Student: The target is a sensor histidine kinase from Brachyspira, possibly just one domain: MLIILTKNSFFIIEKPVRIYKASINGTLIKNYNLIIEDDQRHKFFILSSDCLDTIDRGYITICDRIKWNIKSKSPDPFIDFTNYEEGKQ

The starting nanobody, numbered sequentially along its chain, is: QVQLVETGGGLVQAGGSLRLSCAASGNIFSIYAMGWFRQAPGKQRELVAAITRRGIAFYADSVKGRFTISRDNTKGSVYLQMNSLKPEDTAVYYCAAQVLESDGYFVTYWGRGTQVTVSS

Co-folded model of the target and the binder:
């Protein structure tokens, strides 16, 4: 389970199965999304930014938390992204 | 297409208890998770507790053992039982809902907030 807080949203994802980055090519400005998919194929758009470094840092943070939680006796599902910039789409 | 209204806030002495309620209206069957957040003056909004449709609860470390979140999926309601209140719990408390919209995206809806004040 992951609980992710962003500046304007929160996400509770009971069974995340896939985490990936995707680009959006529908404007003059290229944007990137950080996406989590659950076991029911629901897509959670966690971060959106025109800065790929922001998306990469978010991706690494989620992956590191999942790796830590697998081995921990006291897993922490909470990830705070309130200081991350969100792209405007 | 969800509206949230918090009730149950007020003034209470330290060590006391309050129970917050949040009523959802609109497309309540598309609510996938609900939570309570709080914001003190000059601070960032913080998660207090959250609960999934299946009834799985999460709590901030600062409230574990003192606060209990519960949910009524048929009414689209979420509740926060707050025991052993401390002055540090003084904040505006917001209800929030994670909703799957018809376009297939999740959207967070926020309530207007209810003031909780804990006097020493």
């Amino acid at each position: 389970m992951l609980i992710i807080l962003t500046k304007n949203s929160f996400f509770i994802i009971e069974k995340p199965v896939r985490i990936y980055k995707a680009s959006i090519n529908g404007t003059l400005i290229k944007n990137y999304n950080l996406i989590i998919e659950d076991d029911q194929r629901h897509k959670f758009f966690i971060l959106s930014s025109d800065c790929l470094d922001t998306i990469d840092r978010g991706y690494i943070t989620i992956c590191d938390r999942i790796k830590w939680n697998i081995k921990s006796k006291s897993p922490d599902p909470f990830i705070d992204f309130t200081n991350y910039e969100e792209g405007k789409q | 297409q969800v509206q949230l209204v918090e009730t149950g806030g007020g003034l209470v002495q330290a060590g006391g208890s309050l129970r917050l309620s949040c009523a959802a209206s609109g497309n309540i069957f598309s609510i996938y998770a609900m939570g309570w957040f709080r914001q003190a003056p000059g601070k960032q909004r913080e998660l207090v507790a959250a609960i999934t449709r299946r009834g799985i609860a999460f709590y901030a470390d600062s409230v574990k053992g003192r606060f209990t979140i519960s949910r009524d999926n048929t009414k689209g309601s979420v509740y926060l039982q707050m025991n052993s209140l401390k002055p540090e719990d003084t904040a505006v408390y917001y209800c929030a809902a994670q909703v799957l919209e018809s376009d297939g995206y999740f959207v967070t809806y926020w309530g207007r907030g209810t003031q909780v004040t804990v006097s020493s």

Tutor: Every structure here, like every gain, loss or neutral effect, is computed rather than measured.

Student: Do the replacements M34F and A96F damage the interface?

Tutor: Yes, predicted binding suffers greatly. In the starting design, A96 in CDR3 rests against target F10, which M34 in CDR1 only grazes. The candidate has no reliable docked structure. The added rings may crowd F10, though neither can be blamed individually.

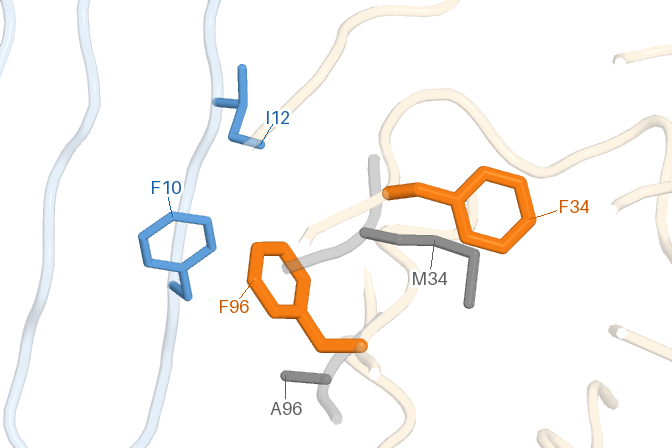
M34F and A96F are shown by target F10 and I12, with old side chains gray, new ones orange and target residues blue. Throughout, dashed lines are the polar contacts of just the one model drawn; the description keeps to bonds found in a majority of the models.

Student: Is binding gained or reduced with T52S and I56R in CDR2?

Tutor: Gained, according to the prediction. Serine keeps threonine's hydroxyl and its hydrogen bond to target E14. I56 only brushed E14, whereas the longer arginine lies against target M1. Binder A33 also meets target F10, while binder Q98 loses its hydrogen bond to the target's I12 backbone. The added packing may explain the gain. Both replacements carry forward into the parent, our best design so far.

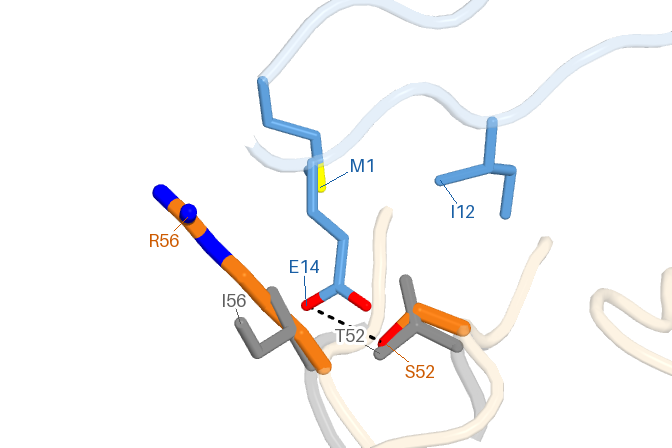
T52S and I56R are shown with target M1, I12 and E14.

Student: Sort A50L into one of three bins: stronger binder, weaker binder, or no change.

Tutor: Stronger binder, as modelled. This CDR2 alanine hardly reached target I12; leucine contacts both I12 and F10, probably filling a hydrophobic gap. Binder Q98 regains its backbone hydrogen bond, and binder L47 and F58 add packing, although S52 lets go of target E14. L50 joins the parent.

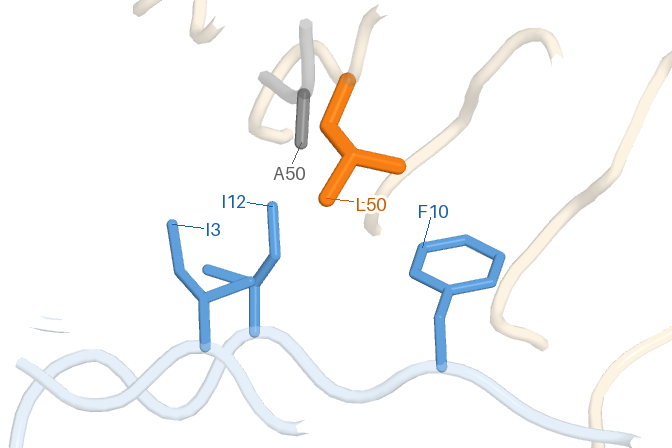
A50L is shown with target I3, F10 and I12.

Student: Does L100R in CDR3 harm the interface?

Tutor: No, binding likely holds at about the same level. Arginine lies against target H42 as leucine did, presumably using its hydrocarbon stem. Backbone hydrogen bonds from binder G104 and F106 to target K43 disappear at no evident net cost. The parent stays.

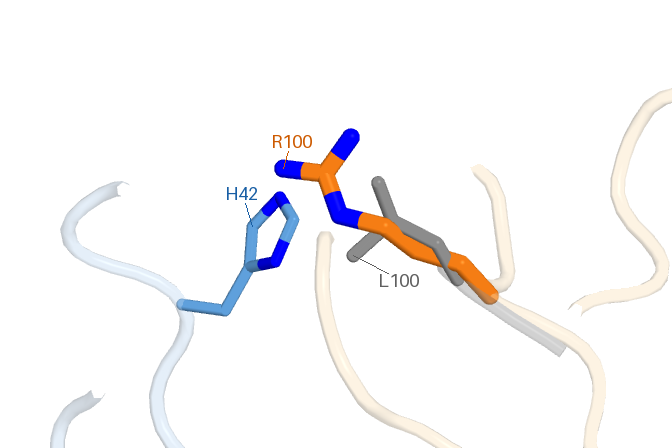
L100R is shown with target H42.

Student: Do A33M and L50G raise or lower binding?

Tutor: They lower it sharply in the prediction. Binder A33, in CDR1, and L50 both cover target F10 and I12, and the candidate finds no dependable pose. Glycine removes a hydrophobic side chain while methionine adds bulk, so either a hole or crowding could be responsible.

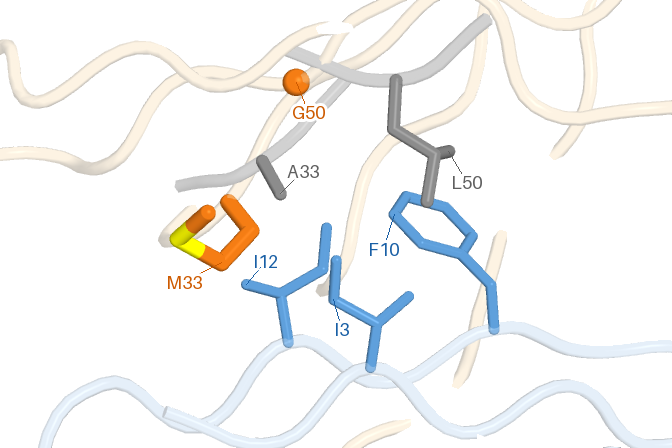
A33M and L50G are shown with target I3, F10 and I12.

Student: Where do Y32E and A33P in CDR1 belong: stronger, weaker or unchanged?

Tutor: Much weaker, computationally. Proline keeps alanine's contacts with target F10 and I12, but glutamate fails to hold target H42 as tyrosine did. Binder Q98 also shifts its hydrogen bond from the target's I12 backbone to that of F10. Losing the ring may hurt, or proline may strain the loop.

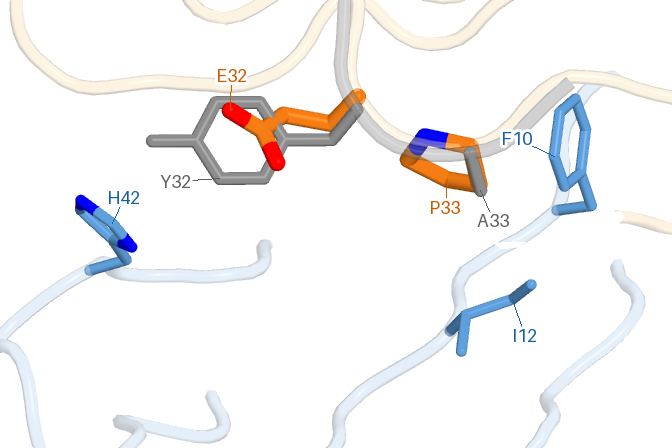
Y32E and A33P are shown with target F10, I12 and H42.

Student: Can you tell me whether Q98M damages the interface?

Tutor: Yes, binding likely suffers badly. This CDR3 glutamine touches target F10 and hydrogen-bonds to the I12 backbone. With methionine, no trustworthy complex emerges. Losing the amide might matter in this parent, but there are no new contacts to check that against.

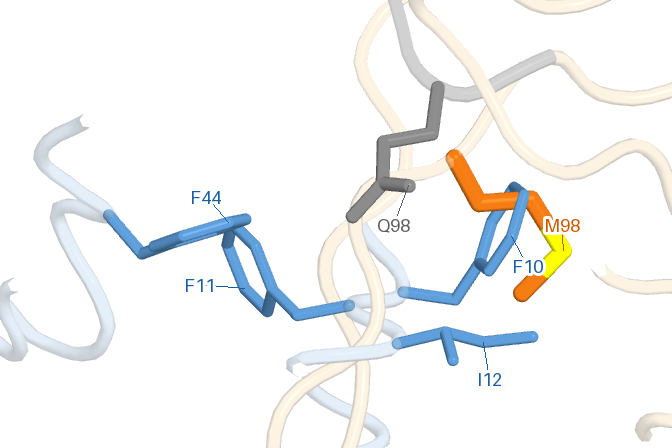
Q98M, laid onto the parent's pose, is shown with target F10, F11, I12 and F44.

Student: Is binding gained or reduced with Y32I and L100V?

Tutor: Reduced, in the model. Binder Y32 and L100 both lean on target H42, and neither shorter, branched substitute keeps a steady contact. Binder F37 and F58 lose some packing too, and Q98 its hydrogen bond. I infer that H42 needs side chains with enough reach.

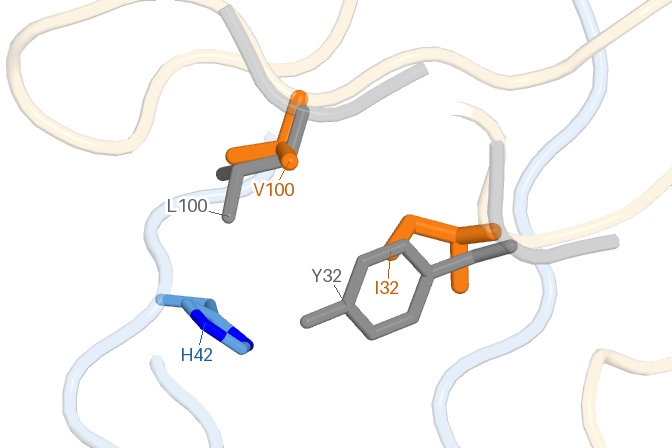
Y32I and L100V are shown with target H42.

Student: Which bin takes L50F: stronger, weaker or no change?

Tutor: Weaker, by a large predicted margin. Leucine sits against target F10 and I12. Phenylalanine keeps I12 but trades F10 for I3, and binder F58 loses target F78. Since leucine improved on alanine, this space seems to suit a medium aliphatic side chain better than a wide, rigid ring.

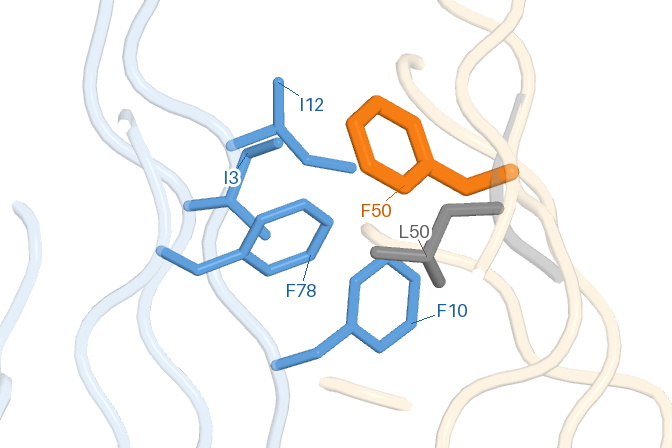
L50F is shown with target I3, F10, I12 and F78.

Student: Do L100Y and F106I in CDR3 hurt the interface?

Tutor: Yes, binding likely suffers. Tyrosine still meets target H42, and isoleucine keeps phenylalanine's contacts with target H42 and F44, along with the backbone bond to K43. Binder Y32 even gains a hydrogen bond to H42. The contacts don't explain this decline.

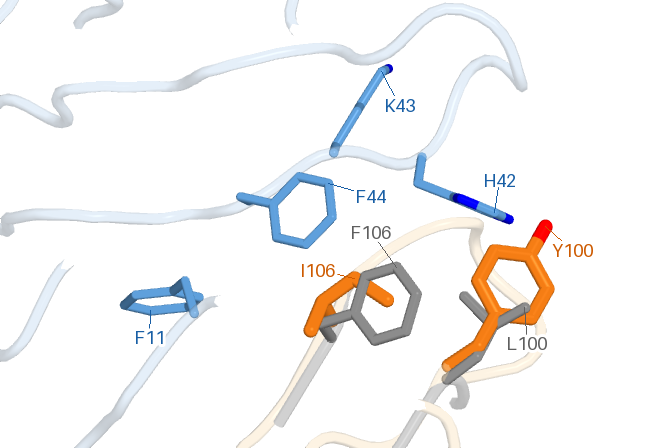
L100Y and F106I are shown with target F11, H42, K43 and F44.

Student: Does binding rise or fall with F58Y and Q98M?

Tutor: It is predicted to fall steeply. F58 in CDR2 lies against target M1, I3 and F78, a greasy setting for an added hydroxyl, and Q98 supplies the bond to the target's I12 backbone. The candidate has no convincing pose. Because Q98M alone did likewise, we learn little about tyrosine.

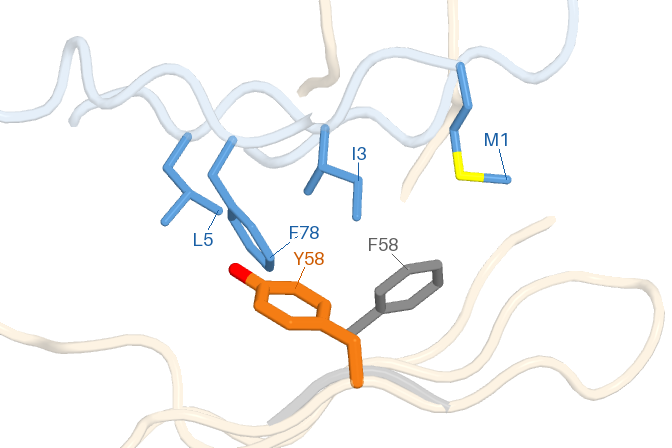
F58Y, laid onto the parent's pose, is shown with target M1, I3, L5 and F78.

Student: Sort Q98M together with L100R: stronger, weaker or no change?

Tutor: Stronger, the prediction says. Methionine gives up glutamine's hydrogen bond but extends its packing from target F10 to F11 and F44, aromatics that suit a flexible, nonpolar chain. Arginine keeps leucine's contact with target H42, while CDR3 loses its backbone bonds to target K43.

Separately, Q98M was very harmful and L100R neutral, so the benefit belongs to the pair. Perhaps arginine lets the loop settle where methionine fits. Both enter the parent.

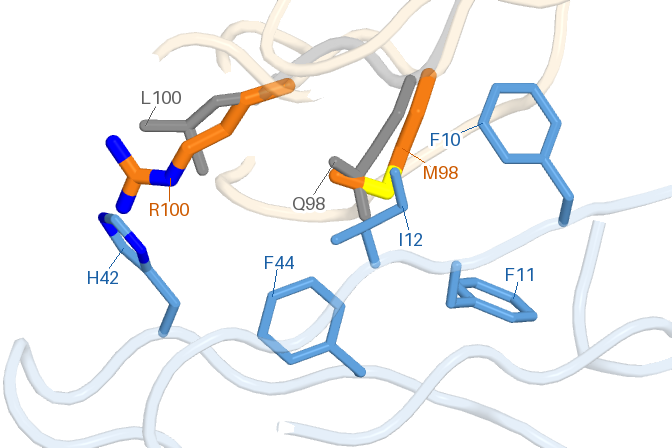
Q98M and L100R are shown with target F10, F11, I12, H42 and F44.

Student: Would G35A and T108I damage the interface?

Tutor: Yes, expected binding drops heavily. G35 in CDR1 scarcely met target F10, and alanine now presses against it. In CDR3, isoleucine keeps threonine's packing on target S9 and F10 but loses the hydrogen bond to the F10 backbone. Binder L47 and W110 also shed contacts. The missing hydroxyl or crowding at F10 could account for it.

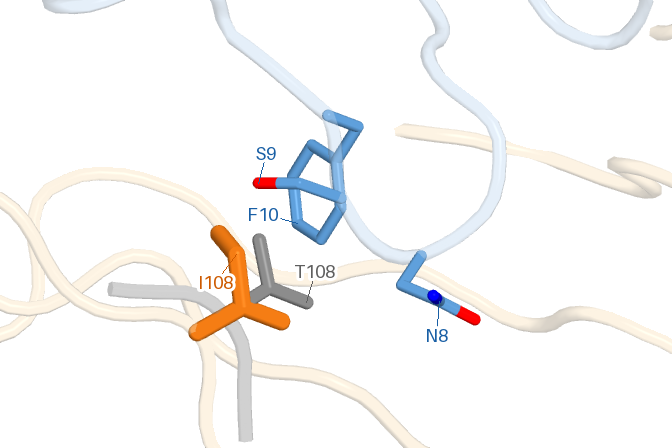
T108I is shown with target N8, S9 and F10.

Student: Is binding gained or reduced with M98N and R100K?

Tutor: Reduced, as computed. Asparagine touches target F10 and hydrogen-bonds to its backbone, but abandons methionine's contacts with F11 and F44. Lysine stays on target H42 like arginine and adds a hydrogen bond. The new polar bonds apparently don't repay the lost aromatic contacts, though the replacements' effects aren't separated.

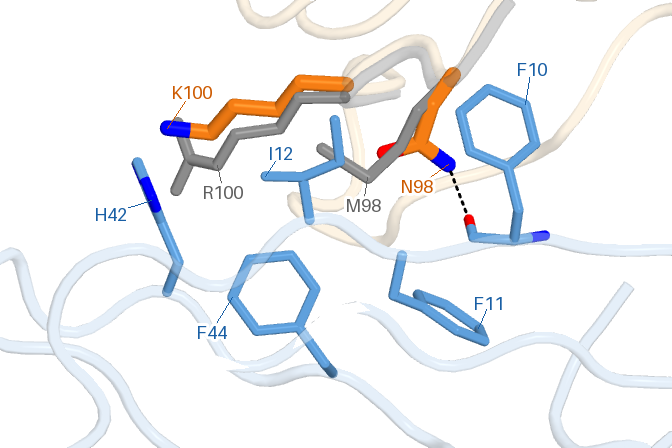
M98N and R100K are shown with target F10, F11, I12, H42 and F44.

Student: And A33I with F106V: stronger, weaker or unchanged?

Tutor: Far weaker in the prediction, with no credible docking. Binder A33 fitted against target F10 and I12, and F106 against H42 and F44. Isoleucine may overfill the first site, or valine underfill the second.

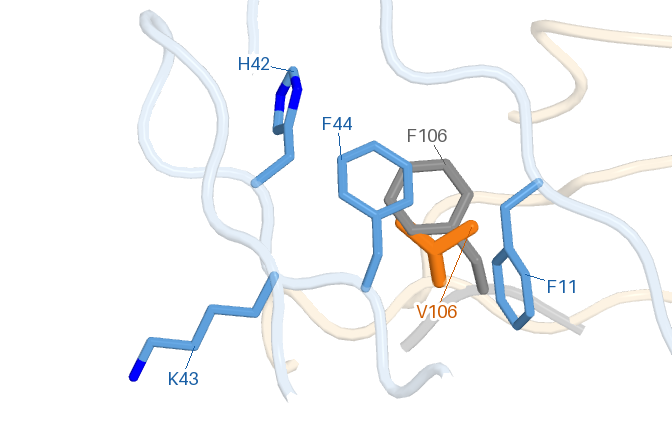
F106V is shown with target F11, H42, K43 and F44.

Student: Do S52F and T108H damage the interface?

Tutor: Yes, binding likely suffers severely. Phenylalanine adds target M1 to serine's contact with I12. Histidine retains threonine's interactions, adding a hydrogen bond to target S9 and packing on F11. Elsewhere, however, binder Y32 loses target H42, A33 loses F10, and R45 loses its bond to the K7 backbone. The larger side chains may push the rest of the binder out of place.

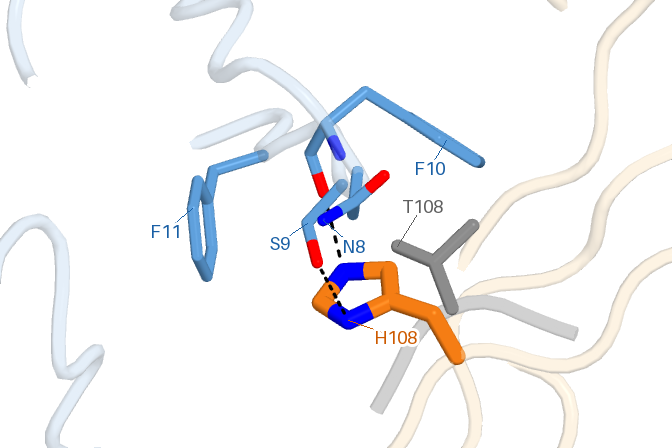
T108H is shown with target N8, S9, F10 and F11.

Student: Which design comes out best overall?

Tutor: The one carrying A50L, T52S, I56R, Q98M and L100R, with a confidently modelled interface and far better predicted binding than the start: QVQLVETGGGLVQAGGSLRLSCAASGNIFSIYAMGWFRQAPGKQRELVALISRRGRAFYADSVKGRFTISRDNTKGSVYLQMNSLKPEDTAVYYCAAMVRESDGYFVTYWGRGTQVTVSS

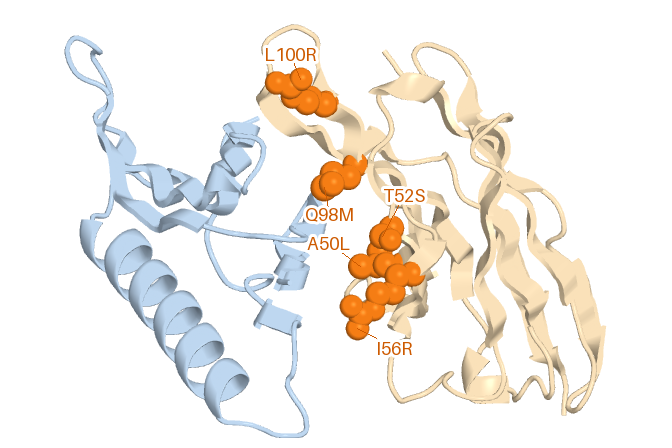
The final complex is shown with the target pale blue, the binder pale orange and the side chains that differ from the start as orange spheres.

Student: What does this target want from a binder?

Tutor: The predictions favor closely fitted nonpolar cover over the target's strands, especially F10 and I12. On the binder, that means leucine at 50, small residues at 33, 35 and 96, and methionine at 98 provided arginine occupies 100. Binder F37, L47 and F58 extend the cover across target I3, L5 and F78, while Y32, R100 and F106 surround target H42.

The favored design also pairs binder R54 with target E14 in a salt bridge, keeps a small S52 and a long R56, and hydrogen-bonds to the target's backbone through R45, T108 and W110.

The predictions argue against a ring at 50, extra bulk around target F10, shorter side chains near target H42, and Q98M without its partner. Most of these warnings come from paired replacements, so they are less certain for any single position.